# Redesigning a three-helix minibinder against integration host factor

The starting design was a 90-residue minibinder with three helices, and the models could not settle on where it sat against its target. That target was integration host factor subunit alpha from Undibacterium, part of a protein that bends bacterial DNA.

Target sequence: MTKHDIVERIYSKYQGDLTRNVVKDIVSFVFDEIVREMVEDGEAKISRFGTFKLAERNAKQARNPRTGEPVMIEDRRVPKFKPSRYLQNKVNNLPVDDIKEEDD

Starting binder: MDEDSERRKKRREERRERRERLLRYADKVFNIAIEIFAILFEDFKKKSDKRDGPTDPDNRAIEFIREFAREPEFFRNFLKRAKRDAKEED

Every structure and verdict here came from computation, and no affinity was measured. A script chose the replacements, all in the binder, and each variant was built on and compared with the best design so far, called the template.

## Arg18Tyr/Val29Pro

Honestly, the Arg18Tyr/Val29Pro variant looked like a step backward in the predictions. Neither it nor the template docked convincingly. Both positions lay in helix 1, which proline may have disrupted because it cannot donate a backbone hydrogen bond.

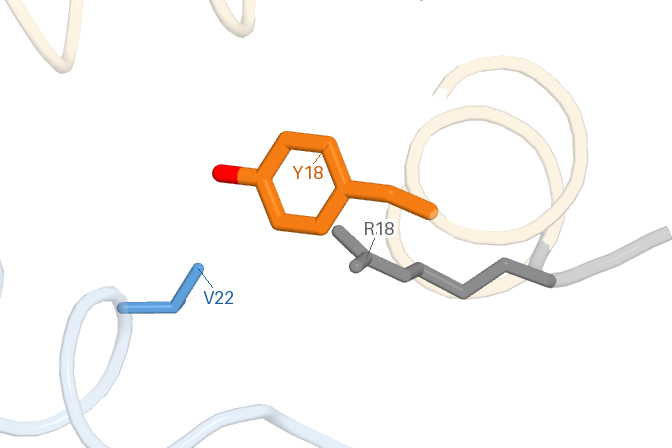
Arg18Tyr near target Val22, with the old binder overlaid on the new pose; old side chains are gray, new ones orange and target residues blue. Each close-up shows one of several predicted models, with close polar atoms joined by dashes; only those that persist from model to model count as bonds in the text.

## Phe37Met/Phe41Leu

Predicted affinity after Phe37Met/Phe41Leu was reduced. Two aromatic rings on helix 1 gave way to smaller hydrophobic side chains, but with the pose still uncertain, no contact could account for the loss.

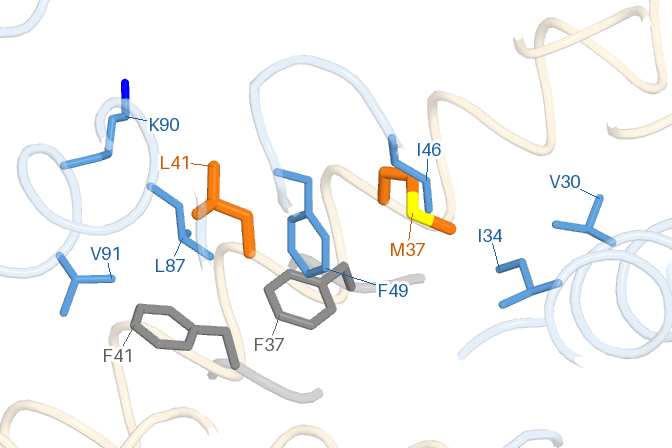
Phe37Met/Phe41Leu with target residues including Ile46, Phe49, Leu87 and Val91.

## Ala33Met/Glu35Val/Leu40Ile/Ala82Asp

For Ala33Met/Glu35Val/Leu40Ile/Ala82Asp, the predicted outcome was a loss of affinity, again without a reliable pose. Helix 1 gained two beta-branched residues, which tend to be less comfortable in helices, and helix 3 gained a negative charge.

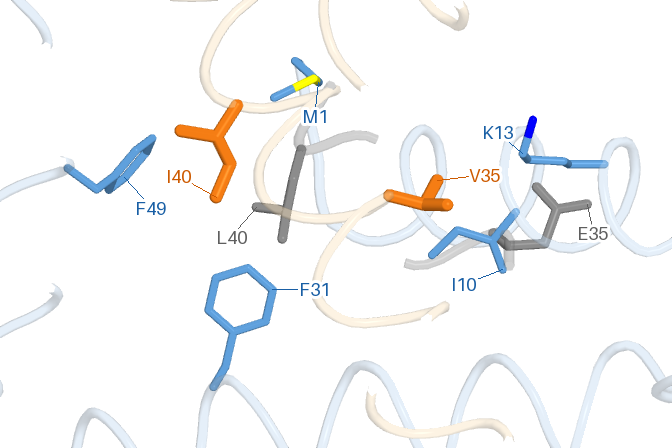
Glu35Val and Leu40Ile near target Ile10, Lys13, Phe31 and Phe49, with the old binder overlaid on the new pose.

## Tyr25Lys/Ile36Leu

The model suggested that Tyr25Lys/Ile36Leu loosened binding. Helix 1 traded a ring for a positive charge and reshaped one hydrophobic side chain. Its placement remained too uncertain to say which mattered.

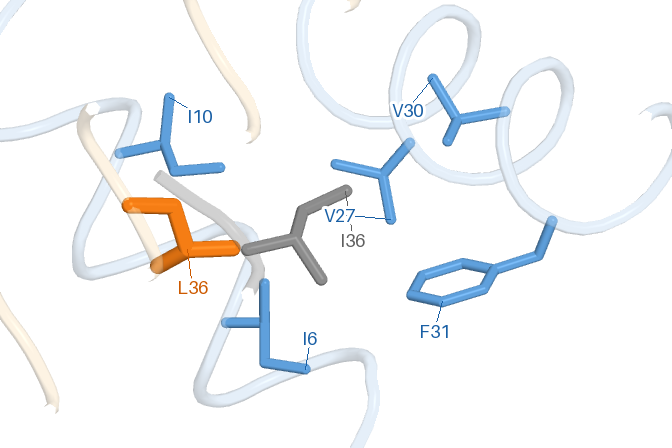
Ile36Leu with target Ile6, Ile10, Val27, Val30 and Phe31.

## Arg21His/Leu22Tyr/Ile32Tyr/Phe37Leu

The Arg21His/Leu22Tyr/Ile32Tyr/Phe37Leu variant looked like a computed setback. It added three rings to helix 1 and removed another, without producing an interface dependable enough to interpret.

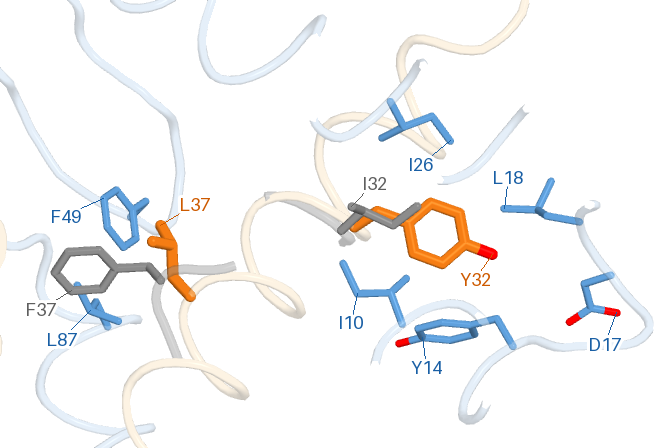
Ile32Tyr and Phe37Leu with target residues including Ile10, Tyr14, Ile26 and Phe49.

## Val29Leu/Phe37Tyr/Ile65Val

After Val29Leu/Phe37Tyr/Ile65Val, expected affinity fell. These were modest changes, adding a carbon and a hydroxyl to helix 1 and trimming a carbon from helix 2. The docking stayed unresolved and offered no explanation.

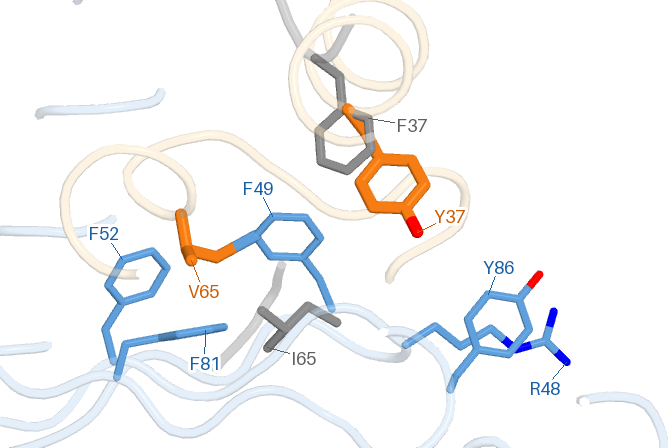
Phe37Tyr and Ile65Val near target Arg48, Phe49, Phe52 and Tyr86, with the old binder overlaid on the new pose.

## Leu22Ala/Lys28Met/Ala69Thr

The prediction for Leu22Ala/Lys28Met/Ala69Thr was weaker binding. Helix 1 lost some hydrophobic bulk at one site and a charge at another, while helix 2 gained a hydroxyl. No clear pose emerged, and the starting design remained the template.

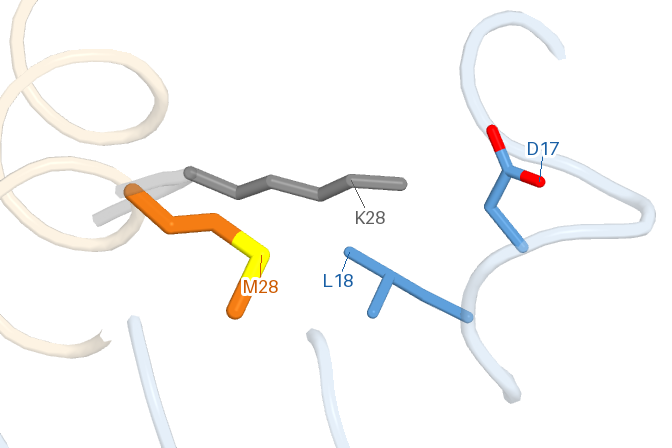
Lys28Met beside target Asp17 and Leu18.

## Arg18Met/Leu40Phe/Pro72Asn

The modeled complex suggested that Arg18Met/Leu40Phe/Pro72Asn tightened binding, and the binder now had a well-defined position. On helix 1, Met18 lay against target Asp25, while Phe40 nestled among target Met1, Ile6, Phe31, Phe52, Val78, Pro79 and Phe81. In the loop after helix 2, Asn72 hydrogen-bonded to the backbone of target Ser47.

A large ring plausibly suited that hydrophobic hollow, and asparagine offered a hydrogen-bonding side chain that proline lacked. None could be credited individually, and all three were carried forward.

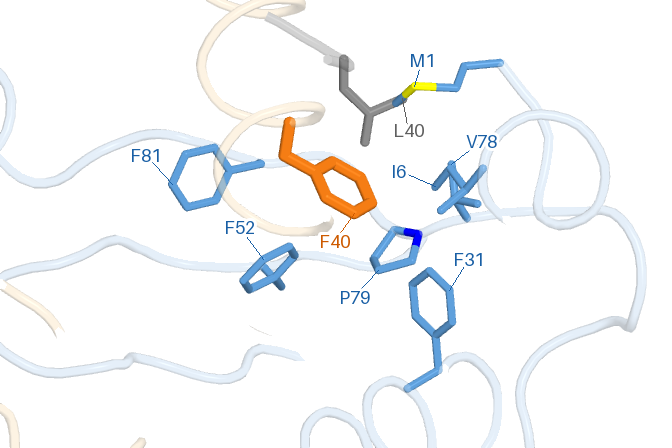
Leu40Phe among target Met1, Ile6, Phe31, Phe52, Val78, Pro79 and Phe81.

## Arg21Asn/Phe78Leu

Honestly, Arg21Asn/Phe78Leu looked like a large predicted improvement. Binder Arg21 on helix 1 had formed a salt bridge with target Asp25, and the shorter Asn21 made a hydrogen bond instead. On helix 3, Leu78 kept the phenylalanine's contacts with target Val30 and Glu33 and added Phe29.

Elsewhere, binder Phe64 gained target Tyr86, while binder Phe40 lost target Met1, Ile6 and Val78. The smaller side chains may have let the helices settle differently, though the contacts did not clearly explain so large a gain. This variant became the template.

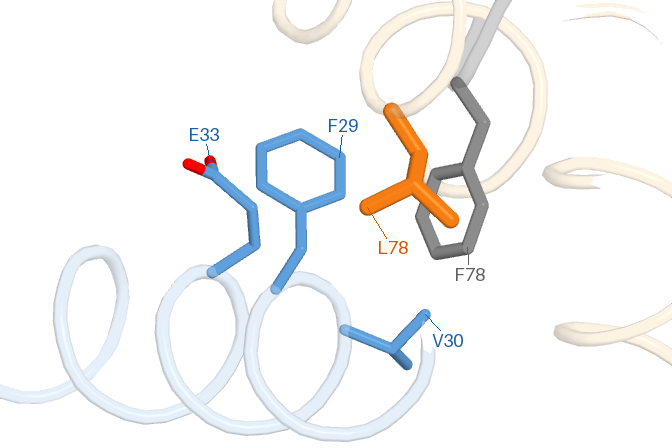
Phe78Leu against target Phe29, Val30 and Glu33.

## Phe44Trp/Asp49Gln/Lys83Tyr

Computed affinity after Phe44Trp/Asp49Gln/Lys83Tyr was essentially unchanged. Binder Phe44, late in helix 1, had touched target Pro83, Leu87 and Val91. Tryptophan kept Pro83 but exchanged the other two for Gln88. Binder positions 49 and 83 made no lasting contact before or after.

Binder Phe40 recovered the three partners it had lost, while binder Phe64 let go of target Tyr86. Gains and losses may have balanced, and the template stayed.

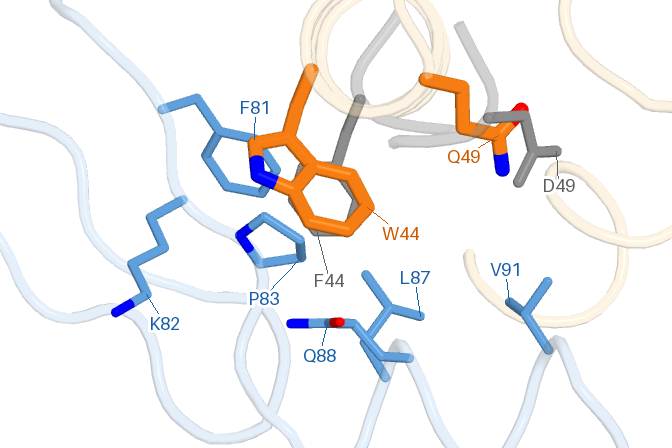
Phe44Trp/Asp49Gln near target Pro83, Leu87, Gln88 and Val91.

## Ile32Asn/Glu35Asp/Phe68Tyr

For Ile32Asn/Glu35Asp/Phe68Tyr, the predicted outcome was a large loss of affinity, and the pose became uncertain. On helix 1, Ile32 had rested against target Ile10, Tyr14 and Ile26. Binder Glu35 had touched target Ile10, paired with Lys13 and hydrogen-bonded to Tyr14. On helix 2, Phe68 had met target Arg48 and Phe49.

Putting polar asparagine into a hydrophobic patch was a plausible cause, although the other replacements could have contributed.

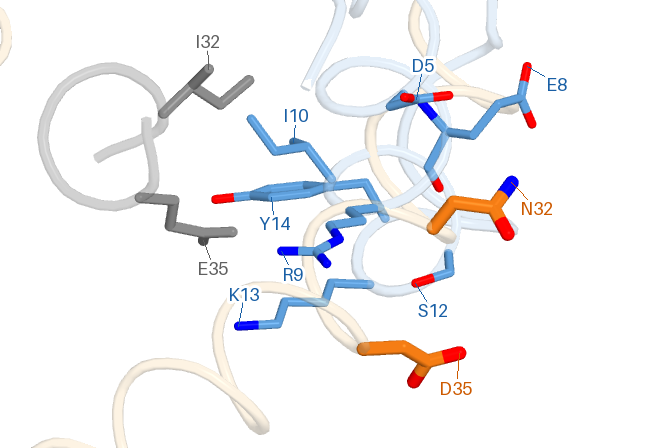
Ile32Asn and Glu35Asp near target Ile10, Lys13 and Tyr14, with the variant overlaid on the earlier design's pose.

## Phe37Gly/Thr55Lys/Pro57Glu/Phe64Leu

The model suggested that Phe37Gly/Thr55Lys/Pro57Glu/Phe64Leu greatly loosened binding, leaving no trustworthy pose. Binder Phe37 had covered target Ile34, Ile46 and Phe49, and binder Phe64 on helix 2 had lain against target Tyr86, Leu87 and Lys90. In the first loop, Thr55 had made a backbone hydrogen bond to target Arg9, which binder Pro57 only grazed.

Losing both rings probably stripped away hydrophobic packing, and glycine may also have weakened helix 1.

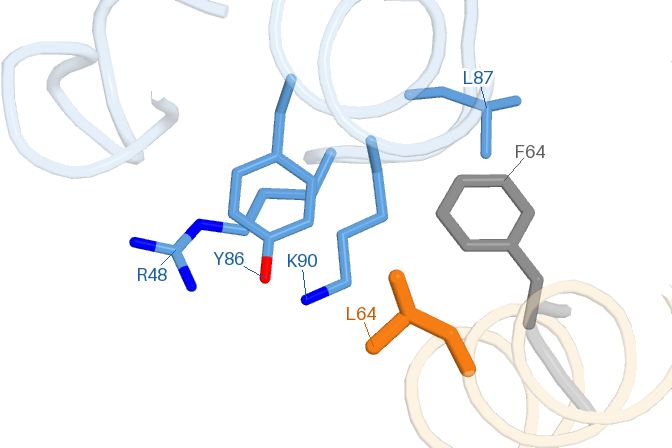
Phe64Leu with target Arg48, Tyr86, Leu87 and Lys90.

## Ala33Ser/Ile62Ser/Phe64Arg/Asp85Glu

The Ala33Ser/Ile62Ser/Phe64Arg/Asp85Glu variant looked like a long step backward in the model. Binder Arg64 kept none of the ring's contacts with target Tyr86, Leu87 and Lys90. Binder Ser33 brushed target Val30 as alanine had, while binder positions 62 and 85 lost faint contacts with target Lys13 and Phe29, respectively.

The damage spread, with binder Phe40, Phe44 and Ile65 losing target Phe52, Pro83 and Phe49, respectively, although binder Phe40 gained target Met1 and binder Phe41 gained target Lys90. Removing the ring at 64 was the likeliest culprit, but it was not tested alone.

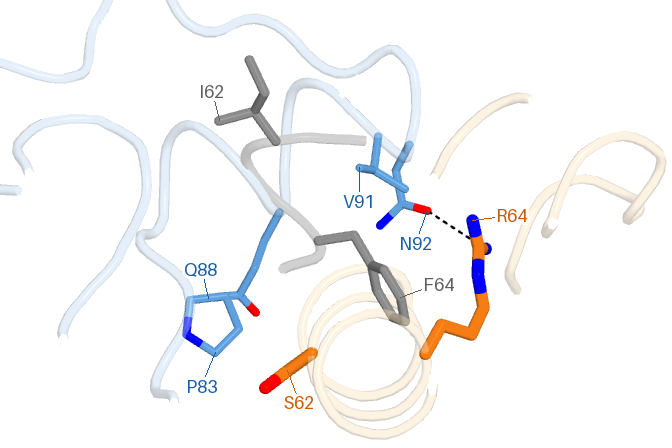
Phe64Arg and Ile62Ser with target Pro83, Gln88, Val91 and Asn92, with the old binder overlaid on the new pose.

## Asp43Arg/Asp49Gln/Phe68Val/Ala82Ile

Predicted affinity after Asp43Arg/Asp49Gln/Phe68Val/Ala82Ile improved. On helix 1, Arg43 rested on target Met1, which aspartate had only skimmed, and Gln49 made a new hydrogen bond to the backbone of target Val91. On helix 3, Ile82 met target Phe29, as alanine had, with a larger side chain.

Binder Val68 gave up target Phe49 but stayed against Arg48, and both it and binder Arg70 gained backbone hydrogen bonds to that arginine. Removing the ring may have let the backbones approach. Meanwhile, binder Glu35 lost its bond to target Tyr14, and binder Leu78 lost target Val30. Credit could not be divided, and all four replacements entered the template.

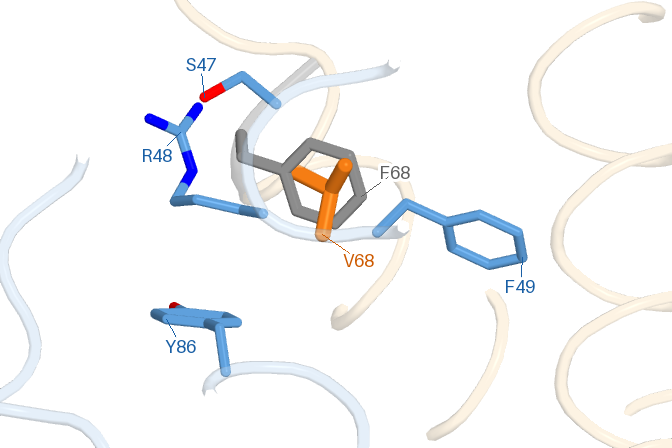
Phe68Val beside target Ser47, Arg48, Phe49 and Tyr86.

## Glu35Ser/Phe37Tyr/Phe44Ile/Leu78Ile

The prediction for Glu35Ser/Phe37Tyr/Phe44Ile/Leu78Ile was a steep loss of affinity, with no dependable pose. Serine could not replace binder Glu35's salt bridge to target Lys13, and tyrosine added a hydroxyl where binder Phe37 had met target Ile46 and Phe49.

The two isoleucines reshaped side chains that had touched target Pro83, Leu87 and Val91 (binder position 44) and target Phe29 and Glu33 (binder position 78). Disturbing so many patches together may have been too much.

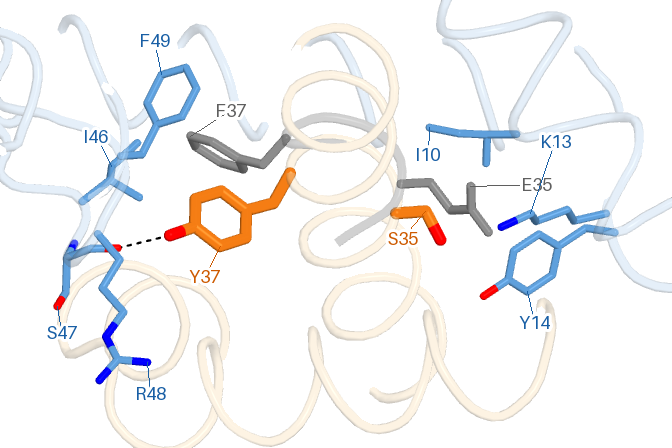
Glu35Ser and Phe37Tyr near target Ile10, Lys13, Ile46 and Phe49.

## Glu35Asp/Asn77Arg

The modeled complex suggested that Glu35Asp/Asn77Arg left binding about the same, so the template stayed. Binder Asp35 preserved the packing against target Ile10 and the salt bridge to Lys13, and added a hydrogen bond to Tyr14. Its tolerance here made it a less likely cause of the earlier Ile32Asn/Glu35Asp/Phe68Tyr loss.

On helix 3, Asn77 had no persistent partner, whereas arginine reached target Glu37 and the backbone of Lys45. Some packing was gained, but binder Gln49 lost its bond to target Val91. Exposed polar contacts compete with water, which may explain the lack of benefit.

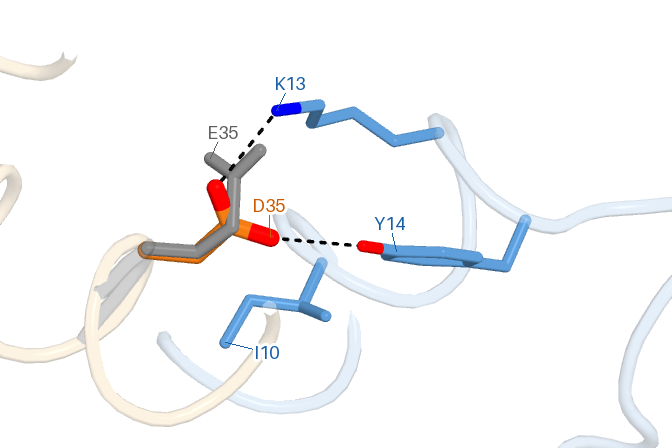
Glu35Asp with target Ile10, Lys13 and Tyr14.

## Leu22Ile/Ile32Met/Arg81His

Honestly, Leu22Ile/Ile32Met/Arg81His looked like a wash in the predictions and was not kept. Binder Ile22 retained target Ile26 and Phe29. Binder Met32 retained target Ile10, Tyr14 and Ile26 and added Val23, suggesting that this patch accepted different aliphatic shapes.

On helix 3, His81 swapped a salt bridge with target Glu33 for a hydrogen bond and lost contact with target Phe29 and Arg36. Relief from the positive charge of Arg36 may have offset those losses.

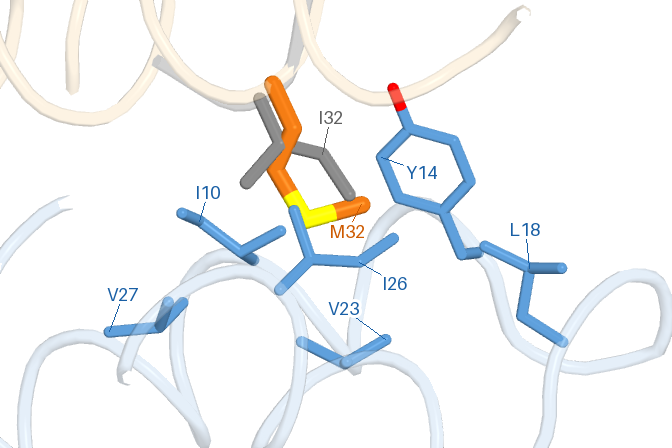
Ile32Met among target Ile10, Tyr14, Val23 and Ile26.

## Asn21Arg/Phe37Met/Arg43Asp/Pro57Glu

Expected affinity after Asn21Arg/Phe37Met/Arg43Asp/Pro57Glu was reduced. Binder Arg21 restored the salt bridge to target Asp25 but lost asparagine's contact with Val22. Binder Met37 kept target Phe49 and traded Ile46 for Phe52. Binder Asp43 still touched target Met1, and binder Glu57 grazed target Val91 and Asn92, where proline had made no lasting contact.

Mid-helix 1 gained packing, but binder Phe44 lost target Leu87 and Val91, and binder Lys45 also lost Val91. That shift may have driven the decline.

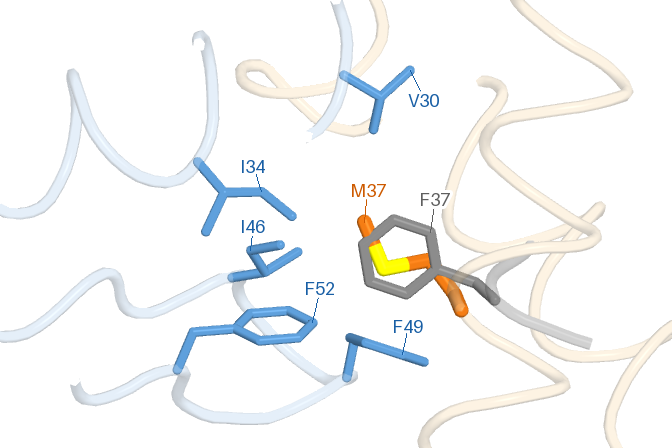
Phe37Met with target Val30, Ile34, Ile46, Phe49 and Phe52.

## What this target wants from a binder

The best design overall carried Arg18Met/Arg21Asn/Leu40Phe/Asp43Arg/Asp49Gln/Phe68Val/Pro72Asn/Phe78Leu/Ala82Ile. It had a confidently modeled interface and was predicted to bind far better than the start.

Final binder: MDEDSERRKKRREERREMRENLLRYADKVFNIAIEIFAIFFERFKKKSQKRDGPTDPDNRAIEFIREVARENEFFRNLLKRIKRDAKEED

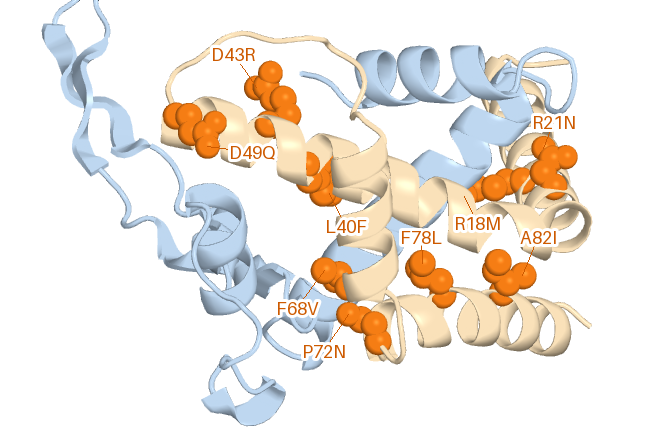
The whole final complex, with the target pale blue, the binder pale orange and side chains that differ from the start shown as orange spheres.

The predictions favored a long hydrophobic face on helix 1. Aliphatic side chains at binder positions 22, 29, 32, 36 and 39 covered target Ile6, Ile10, Tyr14, Ile26, Val27, Phe29 and Val30. Rings at binder positions 37 and 40 met target Phe31, Ile46 and Phe49, while those at 41, 44 and 64 covered target Pro83, Tyr86, Leu87, Lys90 and Val91. Helix 3 added Phe74 against target Ile34 and Ile46, with Leu78 and Ile82 against target Phe29.

Around that core, the models favored an acid at binder position 35 for target Lys13 and asparagine at 21 for target Asp25. They also favored a compact residue at binder position 68 and asparagine at 72, in a stretch that hydrogen-bonded to target Ser47 and Arg48.

The predictions argued against replacing binder Phe37 or Phe64, putting a small polar residue at 32, or counting on added salt bridges to improve binding. Every variant changed several residues, so these preferences remain inferences from combinations.